# A minibinder against a DUF3768 domain

The binder covers a largely acidic surface on a DUF3768 domain-containing protein from Hyphomicrobiales. Its first and third helices lie across loops rich in aspartate and glutamate, several aromatic side chains, and the end of the target chain.

Target sequence: MKHENTKVIKLNDAFRTSMVGGSYVLTSGIAALSPADLGAVMHKVRTFDAFTEDDDTEGEHECGSFEHNGVQIVWKIDYYDRQIEWHADPEDPETSRVLTIMLASEY

Starting binder, 84 residues: SREEMIRAALEVLKRTYERVAGEALEIAKEKGLSSEEIEEVMAEIQEVIKQIEEAGGDQKEKRKLIKKFKRLLYKLIRLKKKLQ

This is the structural model for those sequences.
Amino acid sequence: MKHENTKVIKLNDAFRTSMVGGSYVLTSGIAALSPADLGAVMHKVRTFDAFTEDDDTEGEHECGSFEHNGVQIVWKIDYYDRQIEWHADPEDPETSRVLTIMLASEY
Amino acid sequence: SREEMIRAALEVLKRTYERVAGEALEIAKEKGLSSEEIEEVMAEIQEVIKQIEEAGGDQKEKRKLIKKFKRLLYKLIRLKKKLQ
């Protein structure tokens, strides 16, 4: 096993909790939620701490899931170059992070 | 759709892989450095690509394999960076 990459974990946690330093994408199912439900879902993503090996297989805090009002929600972080054209190394300071929030049925 | 999202993700991964692998091999050759580690990761990536193709409509298995592809690709990117 690779040792845990605390640098990537810290970068991912900082990005997810602040929603700054990258962009986020809502799928149609998430975008259709009421403002109150969307706000609650966003709060749960920003405060998420229930990582599992099923979702976050490498332990780098790049994917998680939770239930909101009986609906399973999934979020994930992907890493790209500045132009969102190529995949990039999560440790590179020039990497752009994209957080996607979706219904489990959309994933 | 899920299928479209998976296809698009795989497209970007394959395109990135091809660019990075080609560049890493070229740099190693130009600098007279061993390409053994690069070739080992490339072989692992090729095996994952084959497994994704063999998974057919099993989307859960494809997502697992795509995560593995990403990890290997990041490893390859780092190997290329060390050569420079």

All structures and binding changes here come from computer prediction, and none is measured. Every swap is in the binder, and each variant is compared with the working design, the best so far.

## Around target H87 and the chain's end

Is predicted binding diminished in the variant with L13H and R63V?

Result: Yes, diminished. In the starting binder, L13 on helix 1 rests against target H87, while R63 on helix 3 lies along target Y107 and hydrogen-bonds to its backbone. Valine's side chain cannot make that bond, but the variant has no reliable placement on the target, so neither swap can be singled out.

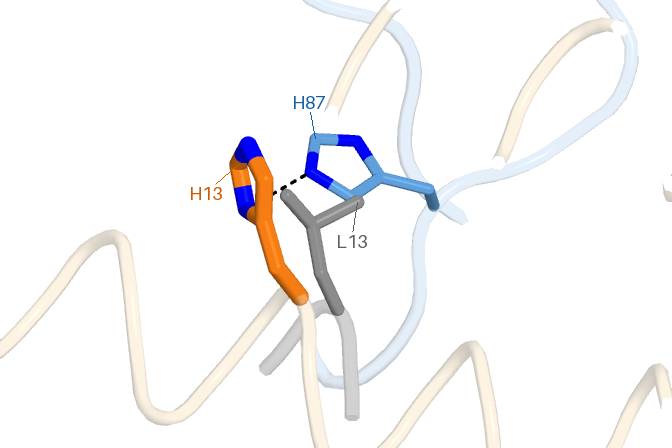
L13H beside target H87, with the old side chain gray, the new one orange and target residues blue. These views use one predicted model apiece and draw its polar contacts as dashes; the text follows the consensus of the predictions, so the two can differ.

After L13F and R71Q, does predicted binding go down?

Result: Yes, it goes down. Phenylalanine adds bulk where binder L13 meets target H87, and glutamine removes the charge behind helix 3's salt bridge from R71 to target E58. Either could matter, but the modelled complex is too uncertain to say.

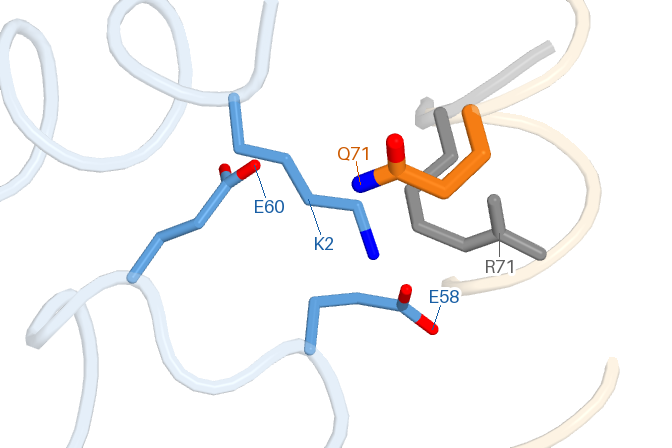
R71Q with target K2, E58 and E60.

Does the variant with V12Q and Y74W gain or lose predicted affinity?

Result: It loses affinity. Binder V12, on helix 1, touches target H87, and Y74, on helix 3, sits against target Y79, A88 and P90. The swaps make the first polar and the second larger, but no dependable arrangement emerges to explain the loss.

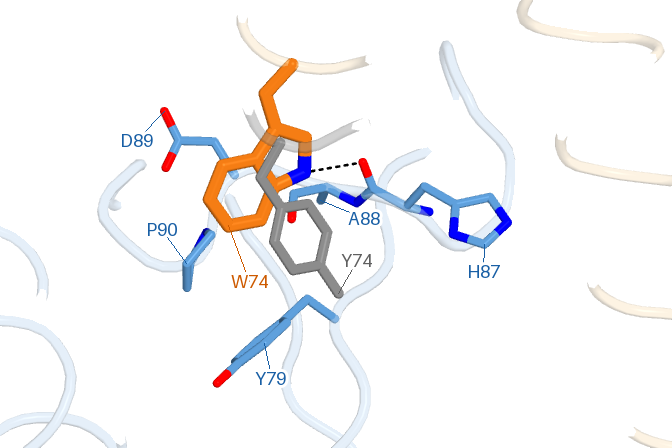
Y74W with target Y79, H87, A88, D89 and P90.

Would R2L with R63A give a better predicted binder?

Result: No, a worse one. Binder R2, at the start of helix 1, hydrogen-bonds to the backbone of target S105 and, like R63, touches target Y107. Neither replacement side chain can donate a hydrogen bond, a possible cause that the uncertain model cannot confirm. The starting binder remains the working design.

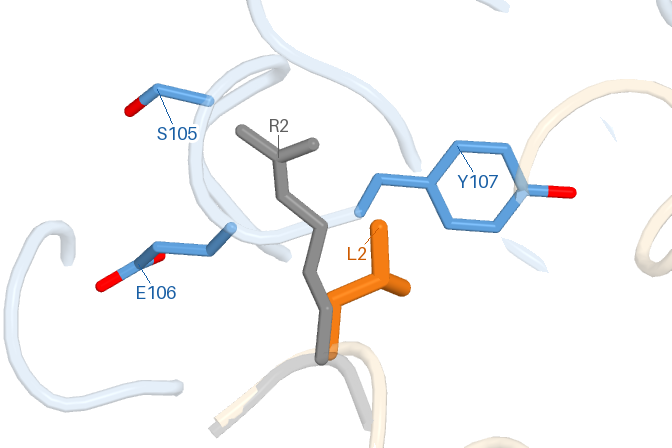
R2L with target S105, E106 and Y107.

## The target's W86 to P90 stretch and its neighbours

Suppose R19K and Y74W are introduced. What happens to binding?

Result: It is predicted to improve greatly, and both swaps enter the working design. Binder K19, on helix 1, keeps arginine's contact with target W86. W74 still touches target Y79 and P90, trades A88 for D89, and adds a hydrogen bond to H87. Elsewhere, binder M5 settles against target M102 and Y107, and binder K67 bonds to target T57, while binder R2 lets go of target S105.

Y74W also appears in the weaker variant with V12Q, so the accompanying swap matters, and tryptophan alone cannot take the credit.

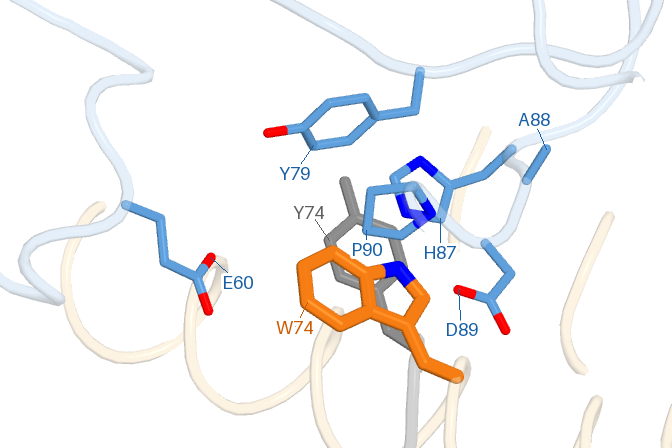
Y74W with target E60, Y79, H87, A88, D89 and P90.

Is predicted binding diminished in the R15Y variant?

Result: Yes, greatly. Binder R15, on helix 1, hydrogen-bonds to the backbone of target E85 and lies against W86. A rigid ring may be unable to do both jobs, though the variant cannot be placed firmly enough to tell.

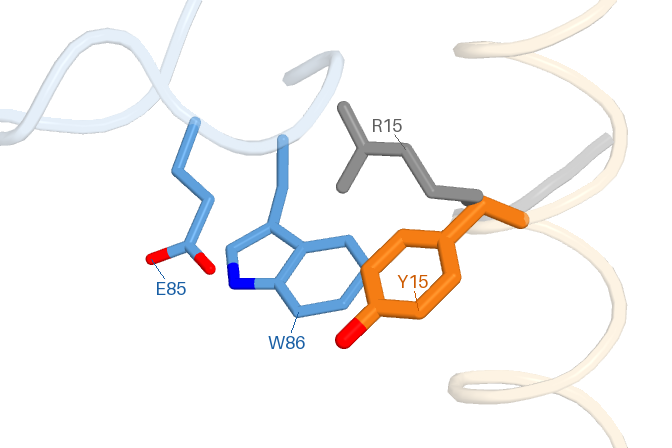
R15Y with target E85 and W86, the variant laid onto the earlier design's pose.

After W74R, does predicted binding go down?

Result: No, it goes up, and R74 is carried forward. Arginine gives up tryptophan's contacts with target Y79, H87 and D89, keeps P90, and forms a salt bridge with target E60. Binder K67 loses its bond to target T57. On this acidic surface, a well-placed positive charge seems worth more than a broad ring.

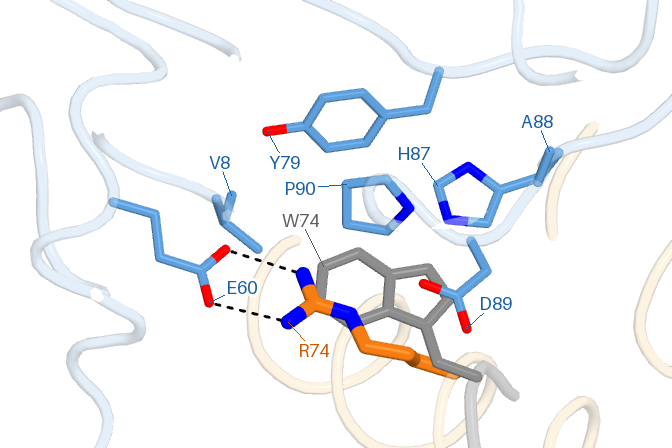
W74R with target V8, E60, Y79, H87, A88, D89 and P90.

Does the variant with R15K and R63W gain or lose predicted affinity?

Result: It gains affinity, and both swaps are kept. Binder K15 preserves the bond to target E85's backbone and rests against both E85 and W86, while binder T16 slips off W86. By this stage binder R63 only leans on target Y107, without its earlier hydrogen bond. W63 keeps that contact and may offer the tyrosine a better surface, but this pair does not separate the swaps.

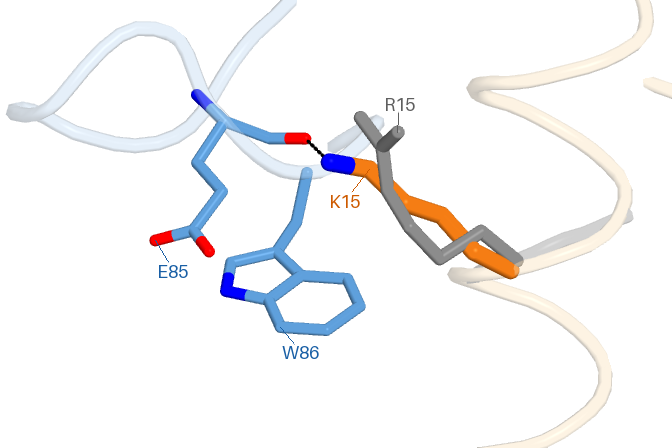
R15K with target E85 and W86.

Would R2Q with K19Y give a better predicted binder?

Result: No, a far worse one. In the working design, binder R2 now hydrogen-bonds to the backbones of target S105 and Y107 and also touches E106. Q2 keeps the touching surfaces but loses the S105 bond, and Y19 meets target W86 as lysine does. Both swaps remove a positive charge, which may matter more than these modest contact changes suggest.

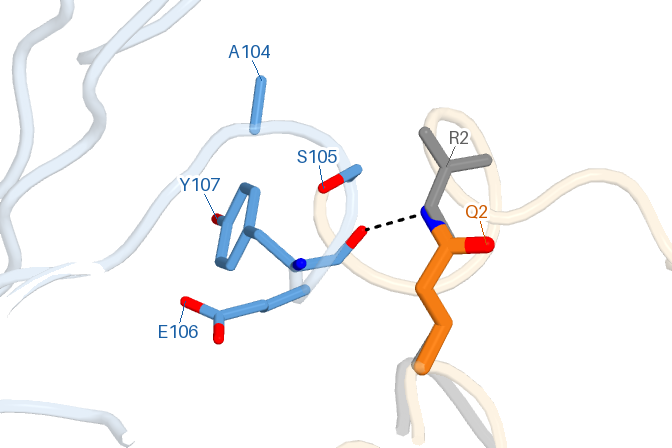
R2Q with target A104, S105, E106 and Y107.

Suppose K15I and R78H are introduced. What happens to binding?

Result: It is predicted to weaken greatly. Isoleucine cannot supply binder K15's bond to target E85. Histidine, shorter and mostly neutral, seems a poor substitute for helix 3's R78, which forms salt bridges with target D89 and E91. The model finds no trustworthy placement, so the cause stays open.

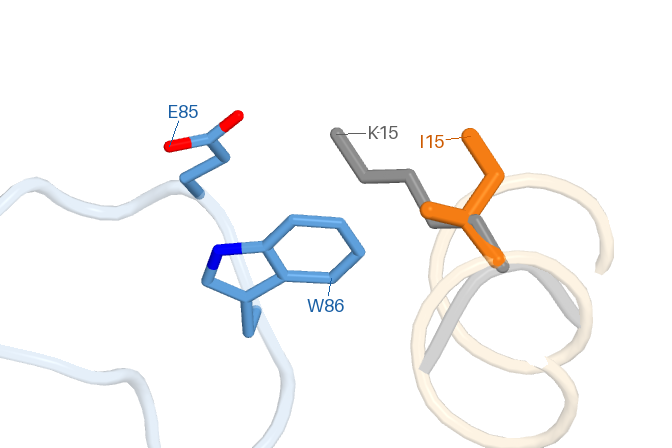
K15I with target E85 and W86, the variant laid onto the earlier design's pose.

## From the target's tail to its central loop

Is predicted binding diminished in the R2L variant?

Result: Yes, diminished. Leucine still touches target E106 and Y107, but it leaves S105 and makes none of arginine's backbone hydrogen bonds. Binder M5 also loses target Y107. Nonpolar contact alone appears insufficient to hold this end of helix 1 as well.

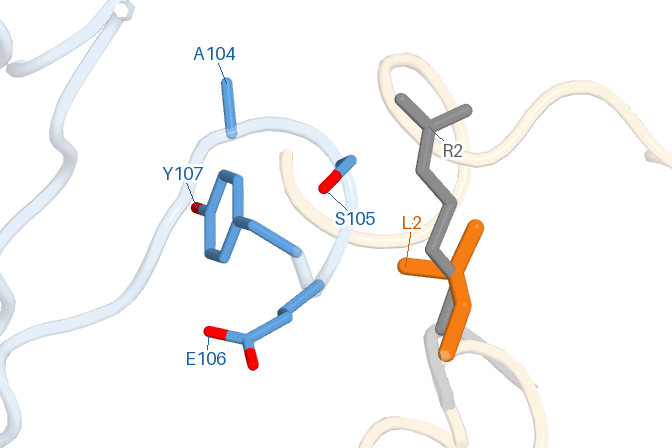
R2L with target A104, S105, E106 and Y107.

After R78E, does predicted binding go down?

Result: Yes, sharply. The salt bridges to target D89 and E91 vanish, and binder E78 finds no lasting partner, probably because its negative charge is repelled. Binder K81 picks up target D89 without making good the loss, and binder M5 comes away from target Y107.

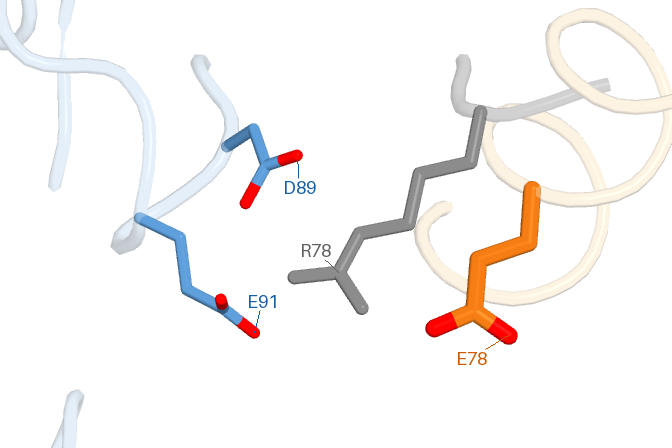
R78E with target D89 and E91.

Does the T16H variant gain or lose predicted affinity?

Result: It loses a great deal. Binder T16, on helix 1, fits against target H87 and hydrogen-bonds to its backbone, whereas H16 touches W86 instead. Binder M5 loses target M102 and Y107, and binder V12 loses target Y80. Helix 3 gains contacts, including a salt bridge from binder K67 to target E62, but the larger ring seems to unseat helix 1.

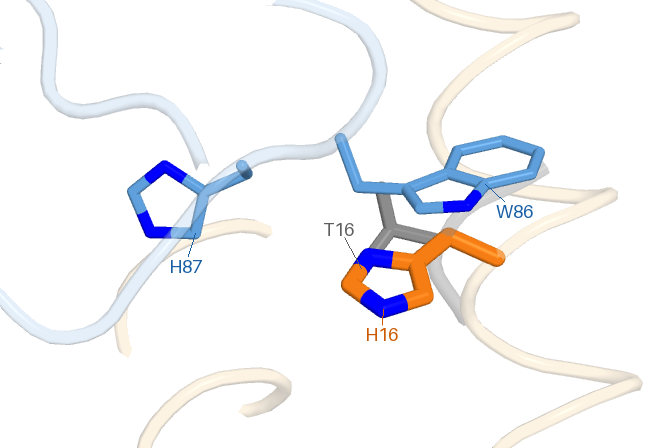
T16H with target W86 and H87.

Would K70T give a better predicted binder?

Result: No, a much worse one. Binder K70 reaches from helix 3 to form a salt bridge with target D78 and lies against H87. Short, neutral threonine loses the bridge and only grazes H87, so reach and charge both seem important. Binder R2 also loses target E106, and closer contact between binder R71 and target E58 does not compensate.

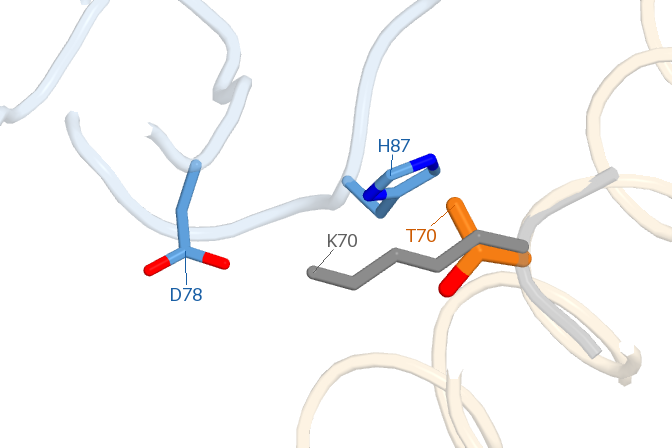
K70T with target D78 and H87.

Suppose K15R is introduced. What happens to binding?

Result: Little change is predicted, and K15 stays. Arginine makes the same bond to target E85's backbone and the same W86 contact, while binder T16 regains W86. Since either basic residue serves here, the earlier gain from R15K with R63W probably comes from W63.

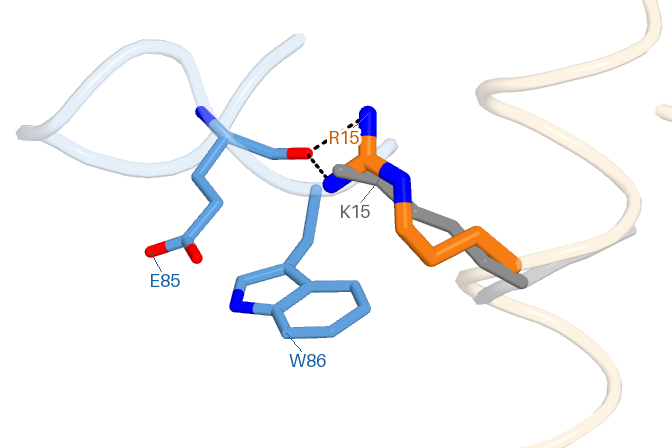
K15R with target E85 and W86.

## The acidic loop at target E58 and E60

Is predicted binding diminished in the variant with R2L and R71Y?

Result: Yes, greatly. Binder L2 touches target S105, E106 and Y107 without hydrogen bonds, and binder M5 again loses Y107. Binder Y71 gives up the salt bridge to target E58 and merely brushes target H3, E58 and E60. The drop exceeds that of R2L alone, suggesting that R71Y has its own cost.

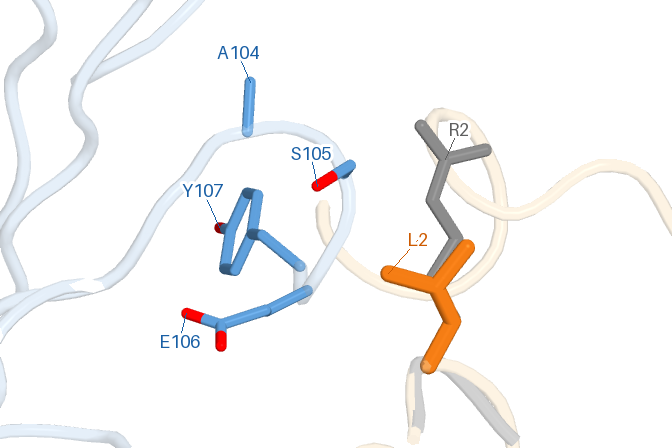
R2L with target A104, S105, E106 and Y107.

After R74L, does predicted binding go down?

Result: Yes, it goes down. Leucine keeps target P90 and adds D89, but cannot form the salt bridge with E60, and a new bridge from binder K81 to target D89 does not offset this. As with tryptophan, an uncharged side chain fares worse than arginine, pointing to the value of the E60 pairing.

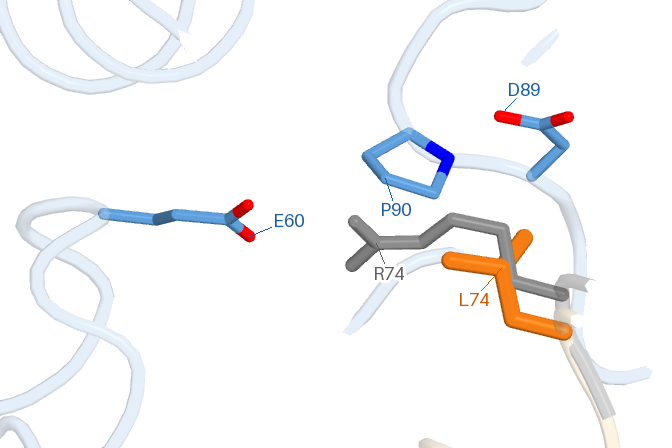
R74L with target E60, D89 and P90.

Does the variant with R71D and K81V gain or lose predicted affinity?

Result: It loses heavily. In place of a salt bridge to target E58, binder D71 puts a negative charge near both E58 and E60. Near the end of helix 3, V81 drops lysine's bridge to target D92 and finds no stable contact. Repulsion and lost attraction plausibly add up, though their shares are unknown.

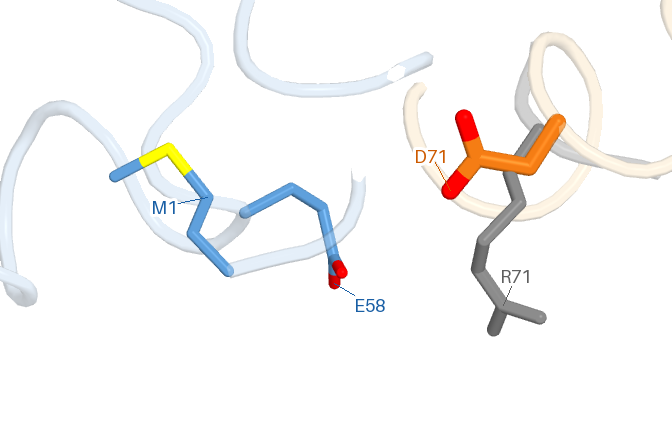
R71D with target M1 and E58.

Would R2K with R74P give a better predicted binder?

Result: No, a worse one. Binder K2 retains the charge and still touches target S105, E106 and Y107, but lacks arginine's backbone bonds. Binder P74 rests on target D89 and P90 without the E60 bridge, and proline may also strain helix 3. New hydrogen bonds from binder K67 to target Y107 and binder K70 to target I77 do not restore the balance. Either swap could be responsible.

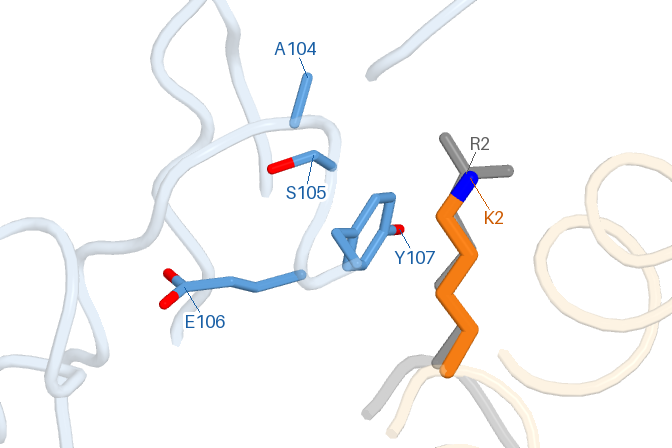
R2K with target A104, S105, E106 and Y107.

## What this target wants

The best design overall carries R15K, R19K, R63W and Y74R. Its predicted binding is far better than that of the starting binder, and its interface is modelled with confidence.

Final binder: SREEMIRAALEVLKKTYEKVAGEALEIAKEKGLSSEEIEEVMAEIQEVIKQIEEAGGDQKEKWKLIKKFKRLLRKLIRLKKKLQ

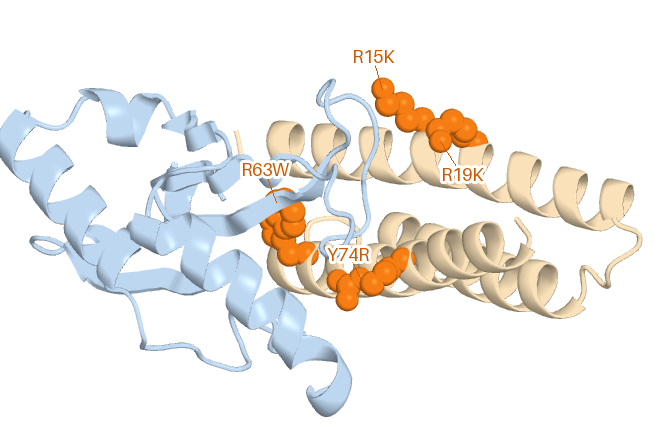
The whole final complex, with the target pale blue, the binder pale orange and side chains that differ from the start as orange spheres.

The predictions favor long, positively charged side chains along helix 3. Binder K70 pairs with target D78, R71 with E58, R74 with E60, R78 with D89 and E91, and K81 with D92. Single swaps support this at positions 70, 74 and 78, while the evidence at 71 and 81 comes from paired swaps.

On helix 1, they favor arginine at position 2 for the backbone of the target's tail, lysine or arginine at 15 for target E85 and W86, and a compact threonine at 16 for target H87. Binder M5, V12, L13 and L73 supply nonpolar contact around target Y80, H87, M102 and Y107, though none is tested alone. Binder K19 lies against target W86, and tryptophan at 63 appears to suit target Y107.

The predictions argue against acidic residues facing the target's acidic loops, against aromatic rings at binder positions 15 and 16, and against trading a salt bridge or backbone hydrogen bond for nonpolar contact alone.